Substitutions in a minibinder against a Bacillales response regulator

The target was a DNA-binding response regulator from Bacillales, and the sequence used may represent a single domain of it.

Target sequence: MPVRFEKIPTKINEKIVLFDPPEIDYIESNEGLSLLHIKGESFPSVSTLTELEARLLPFGFFRCHRSYIVNLQKVREVITWTRNSYSLVLDDTQKSTIPLSKSKMVELKEMLGL

Starting minibinder, 63 residues: LSYADVFYLVEGLVDEGVSADEIYRIADRFMRRNGASRSQRRFYMNLAKVYVRRRARERAANQ

Structure prediction before any mutation:
Amino acid sequence: MPVRFEKIPTKINEKIVLFDPPEIDYIESNEGLSLLHIKGESFPSVSTLTELEARLLPFGFFRCHRSYIVNLQKVREVITWTRNSYSLVLDDTQKSTIPLSKSKMVELKEMLGL
Amino acid sequence: LSYADVFYLVEGLVDEGVSADEIYRIADRFMRRNGASRSQRRFYMNLAKVYVRRRARERAANQ
């Protein structure tokens, strides 16, 4: 079965802009909107984080925090700040640092083969 | 080979009620036939296993 490419719609200034999943670095929930972070810019989506999580599963995205979804292929580092505080550092140009909840650390380790 | 190819295969097998062990065997054969490297097969299989287990939990919660 050939891999189908599936674009993610966003809306900015009355335009719909479509992005390929590999372009997305991470997604955050902010003030009730899902914001796609792409090369240091933010693009709002009409989809909830839960809807985006399901849609992006085929592309290796991971709900790392209740308010964040990350592209696993762009994760460079996992930082432990305390026993209960973790972050993911991405290899994007901004070196974005995204929270990783304690409850999701176990699943992340399994996905990474740790 | 991309994970999406593996994911859609696995999703379909879960929907058909195929057992987890058989799904993993099928996914492995699929990846090998499509020339996936050992590291790709490990990574994609890890993702698939997490998905299959999640689907099993969801199905159990609905019963």

The site considered here comprised the target's helical residues E6, L57, L72, Q73, E107, E110, M111 and L112, with loop residues P58, F59, G60 and G113. All structures and binding changes came from computational assessment of predicted interfaces, and none was measured. Each step altered the working design, meaning the best one so far, and was compared with it. The starting design could not be placed reliably on the target.

In step 1, N46P in binder helix 3 gave a predicted loss. Neither version had a dependable placement, so contacts could not explain the result, although proline lacks a backbone NH and generally disrupts helices. N46 was kept.

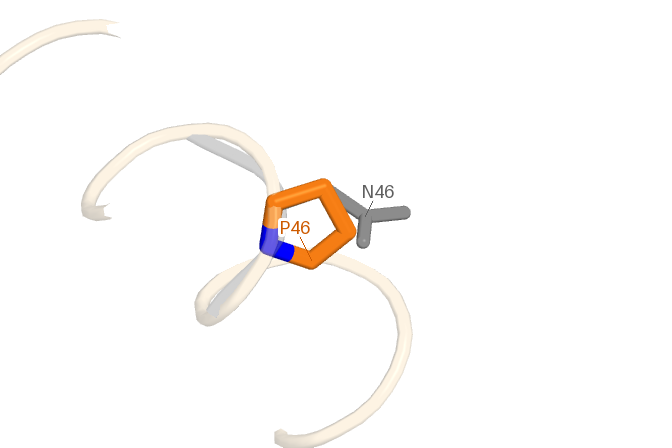
N46P, with the old binder laid onto the new pose and no target residue near enough to draw; close-ups show the old side chain in gray, the new one in orange and target residues in blue. Dashes in these pictures mark polar contacts in a single prediction; some don't hold up in repeat predictions, and the text doesn't count them.

Step 2, S39A, left predicted binding essentially unchanged. Removing this hydroxyl from helix 3 left the binder's position on the target as uncertain as before, and the substitution was not adopted.

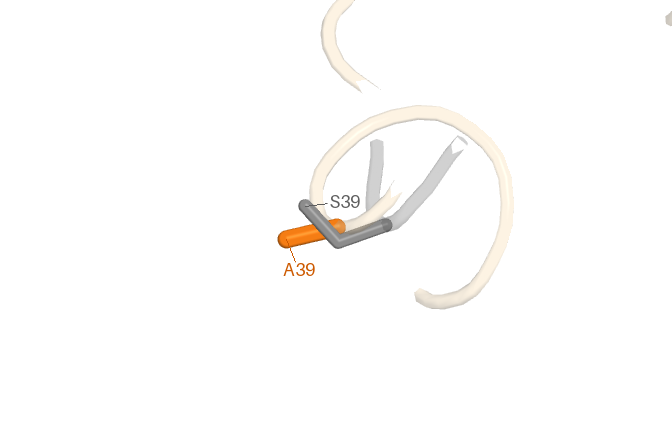
S39A, with no target residue close enough to be shown.

In step 3, N46D underperformed in silico. It replaced a neutral amide in helix 3 with a carboxylate, which might be unwelcome at a site containing several glutamates, but without a reliable pose for either version this remained conjecture. The starting sequence was still the working design.

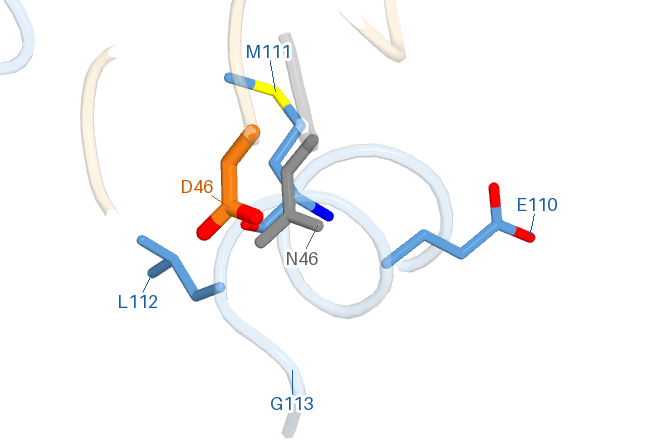
N46D with target residues E110, M111, L112 and G113.

Step 4 introduced A4S/R42Q, and the design was predicted to bind more tightly. A well-defined complex now emerged. In helix 1, binder S4 lay against target P58 and F59 and formed a backbone-to-backbone hydrogen bond with P58, while Q42 in helix 3 made no lasting contact. That bond did not involve the serine hydroxyl, and neither substitution was tested alone, so the gain could not be assigned to either. Both were carried forward.

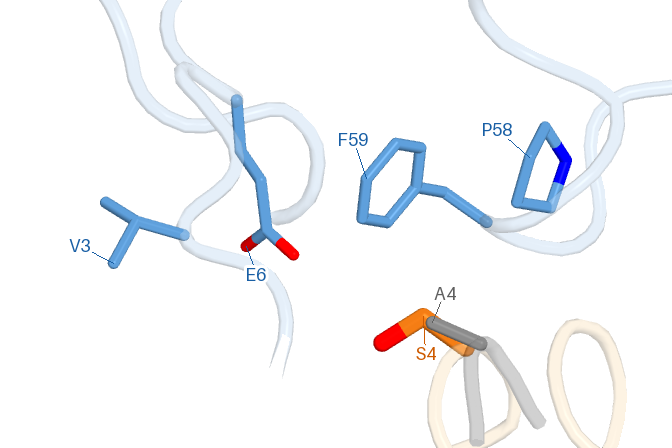
A4S with target residues V3, E6, P58 and F59.

Step 5, D15N, produced a predicted gain. This helix 1 position had no persistent contact with the target before or after, so the contacts offered no explanation. Removing a negative charge may have helped indirectly, through the binder's overall electrostatics. N15 joined the working design.

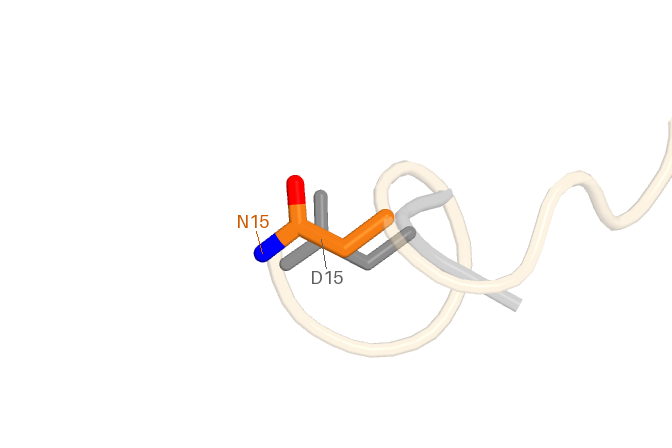
D15N, with no target residue within drawing range.

With Y8L in step 6, predicted binding was greatly reduced. Binder Y8, in helix 1, had rested against target R4 and P58, and the leucine variant could no longer be placed with confidence. A tyrosine ring offers a flat face to proline and arginine side chains, which branched leucine probably could not reproduce. Y8 was retained.

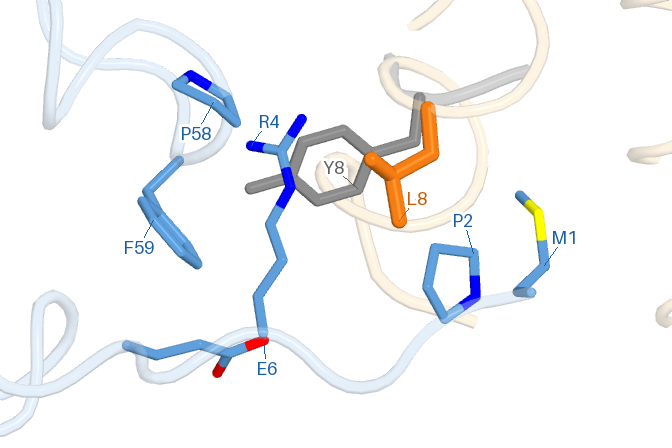
Y8L with target residues M1, P2, R4, E6, P58 and F59.

In step 7, S4G was predicted to bind far more weakly. Binder S4 had hydrogen-bonded to the target's P58 backbone and fitted against P58 and F59, whereas the glycine variant had no reliable pose. Glycine can make the same backbone bond, so the likelier causes were the missing side-chain packing or a more flexible start to helix 1. Serine stayed.

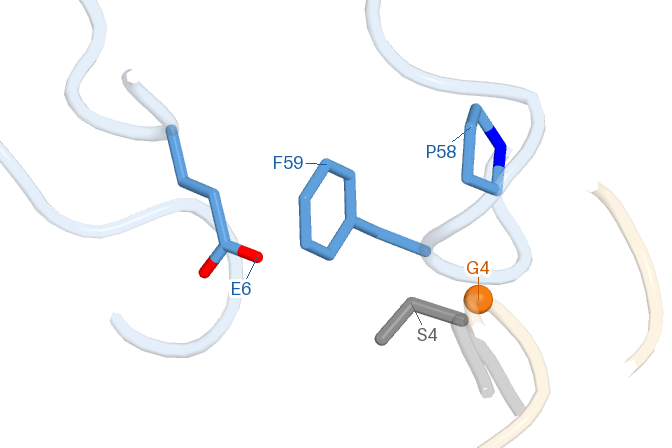
S4G with target residues E6, P58 and F59.

Step 8, Y8A, brought a large predicted loss. Cutting the binder's ring back to a methyl group removed the surface that had met target R4 and P58, and the complex became uncertain. Taken with Y8L, this suggested that the position needed the reach or shape of tyrosine beyond mere hydrophobicity. The substitution was discarded.

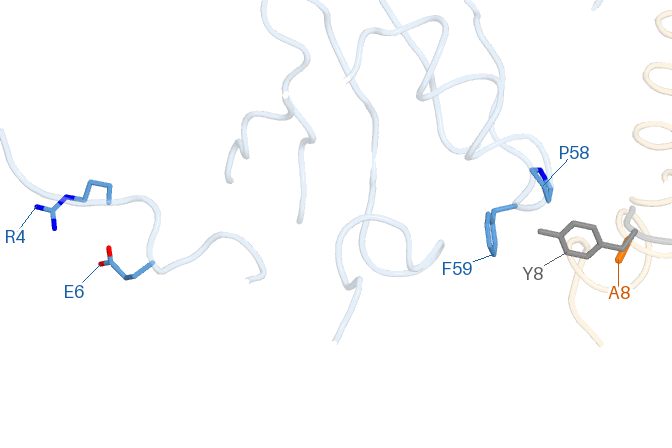
Y8A with target residues R4, E6, P58 and F59.

R54Q, in step 9, made no appreciable difference to predicted binding. Binder R54 in helix 3 had formed a salt bridge with target E107, and glutamine kept no regular contact. The ion pair apparently contributed little, as is common when water competes for charged groups at an interface edge. The working design kept R54.

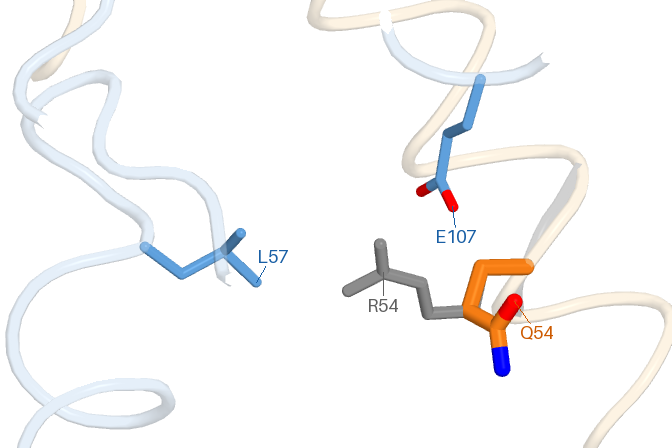
R54Q with target residues L57 and E107.

In step 10, N46S/L47F underperformed by a wide margin in silico. Both original helix 3 residues had leaned on target M111, and the double variant lacked a trustworthy placement. The shorter serine may have lost packing, or the bulkier phenylalanine may have crowded the methionine, but the two effects could not be separated. Neither substitution was kept.

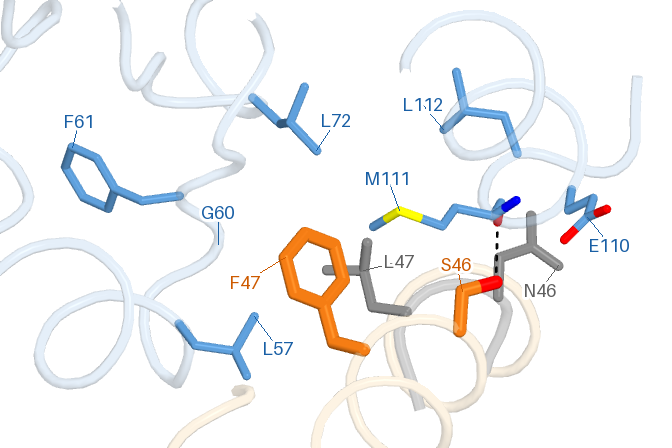
N46S/L47F with target residues L57, G60, F61, L72, E110, M111 and L112.

Step 11, E16Q, outperformed the working design in silico. Neither glutamate nor glutamine at this helix 1 position engaged the target consistently, so no direct contact accounted for the gain. Like the neighboring D15N, it replaced an acid with its amide, which was consistent with a longer-range benefit from less negative charge. Q16 was carried forward.

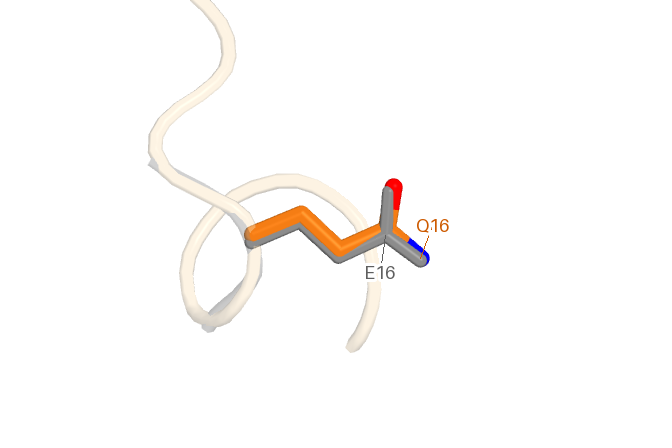
E16Q, with no target residue near enough to appear.

In step 12, L47I reduced predicted binding. Binder L47 had contacted target M111, and isoleucine reached both M111 and L72. Elsewhere, binder Y3 gained contact with target G60, while binder S4 lost its packing against P58. Branching closer to the backbone may have shifted the binder enough to loosen the fit of helix 1, and the new contacts evidently did not compensate. Leucine was retained.

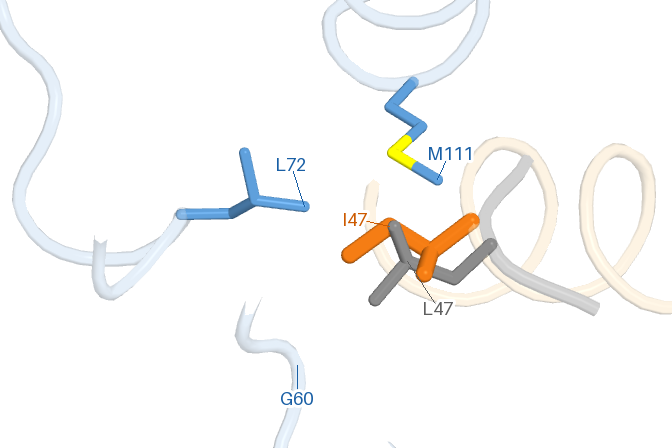
L47I with target residues G60, L72 and M111.

Step 13 tested S4M, which gave a severe predicted loss. The backbone bond and close packing of binder S4 at the target's P58–F59 loop gave way to an unresolved placement. A long side chain probably could not fit where the backbones approached so closely. Together with S4G, this pointed to a need for a side chain that was present but small, and S4 was kept.

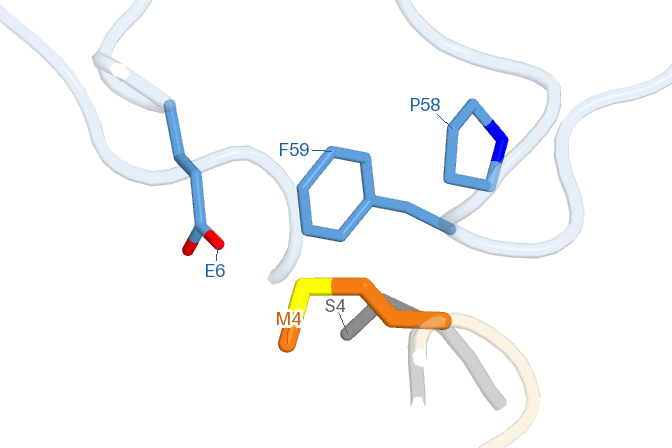
S4M with target residues E6, P58 and F59.

With F43M in step 14, the design was predicted to bind much more weakly. Binder F43 in helix 3 had spanned target L72 and Q73, but methionine touched only Q73. The flexible chain seemed unable to replace the broad ring's hydrophobic contact with L72. F43 remained.

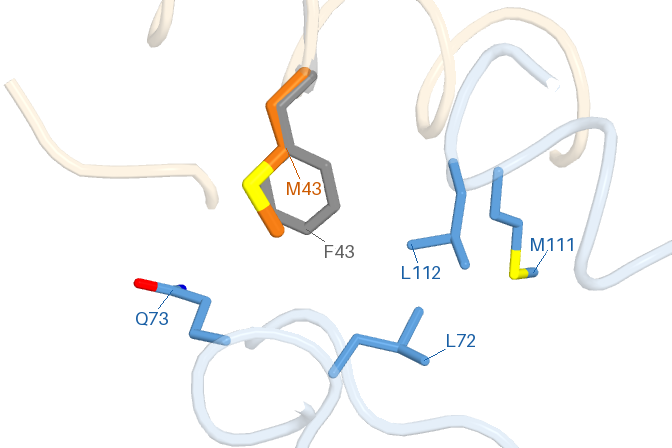
F43M with target residues L72, Q73, M111 and L112.

Step 15, Y3I/R57M, sharply reduced predicted binding. Binder Y3 in helix 1 had lain against target P58 and F59, whereas binder R57 in helix 3 had no sustained contact. The variant could not be positioned reliably. Loss of the aromatic ring was a plausible cause, but an indirect effect of R57M could not be excluded. Both substitutions were dropped.

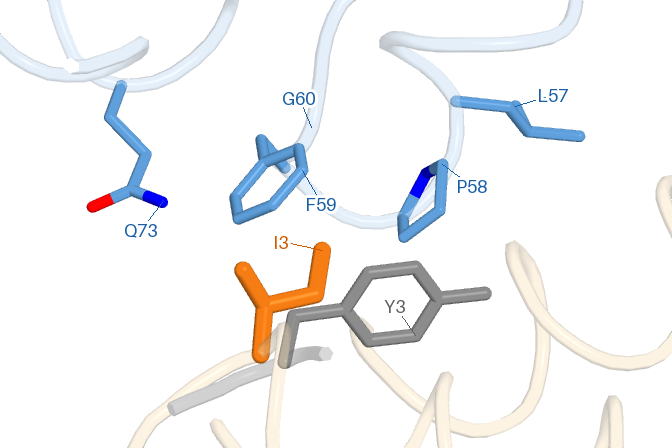
Y3I with target residues L57, P58, F59, G60 and Q73.

In step 16, F7M caused a large predicted loss. Binder F7 in helix 1 had covered target L57 and P58, and with methionine no convincing pose remained. As at position 43, a flexible hydrophobic chain appeared to be a poor replacement for a rigid ring. F7 was retained.

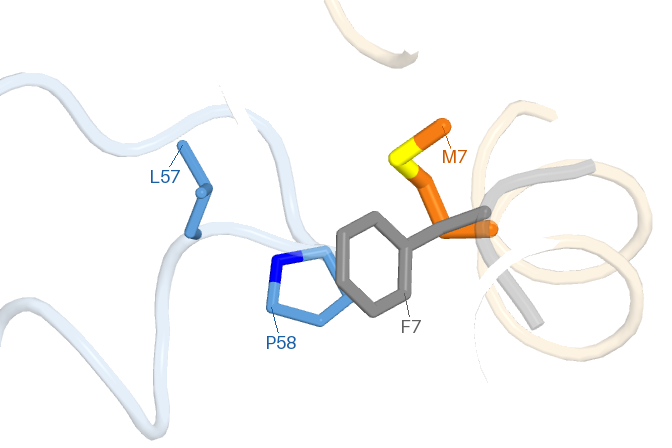
F7M with target residues L57 and P58.

The best design overall was the one reached in step 11, carrying A4S/D15N/E16Q/R42Q. It far outperformed the starting design in silico, and its interface was predicted with confidence.

Final sequence: LSYSDVFYLVEGLVNQGVSADEIYRIADRFMRRNGASRSQRQFYMNLAKVYVRRRARERAANQ

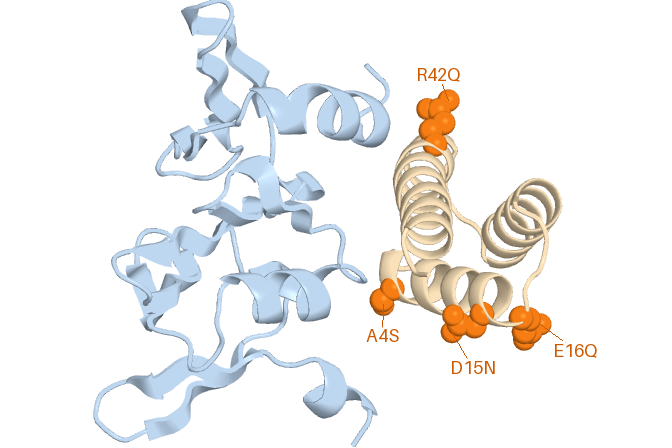
The whole final complex, with the target in pale blue, the binder in pale orange and side chains that differ from the start as orange spheres.

The predictions favored a binder that surrounded the target's L57–P58–F59 segment with aromatic rings from helix 1. Binder Y3 met P58 and F59, F7 met L57 and P58, and Y8 met P58. Single substitutions supported the need for rings at positions 7 and 8, while the evidence for Y3 came only from a double substitution. Among these rings, position 4 favored small serine over glycine or methionine, with its backbone hydrogen-bonded to target P58.

On helix 3, the predictions favored aromatic F43 against target L72 and Q73, and leucine over isoleucine at position 47 against M111. Binder N46 also lay against M111, and no replacement tried there helped. Binder V50 against target E107 and M111, Y51 against L57, and the salt bridge from R53 to E110 completed the interface but were not varied. The bridge from binder R54 to target E107 appeared dispensable.

Away from the contacts, neutral amides were favored over acids at binder positions 15 and 16. The changes to avoid, according to these predictions, were replacing interface rings with nonaromatic side chains, enlarging or removing the side chain at position 4, putting proline or aspartate at position 46, and reshaping the packing around target M111.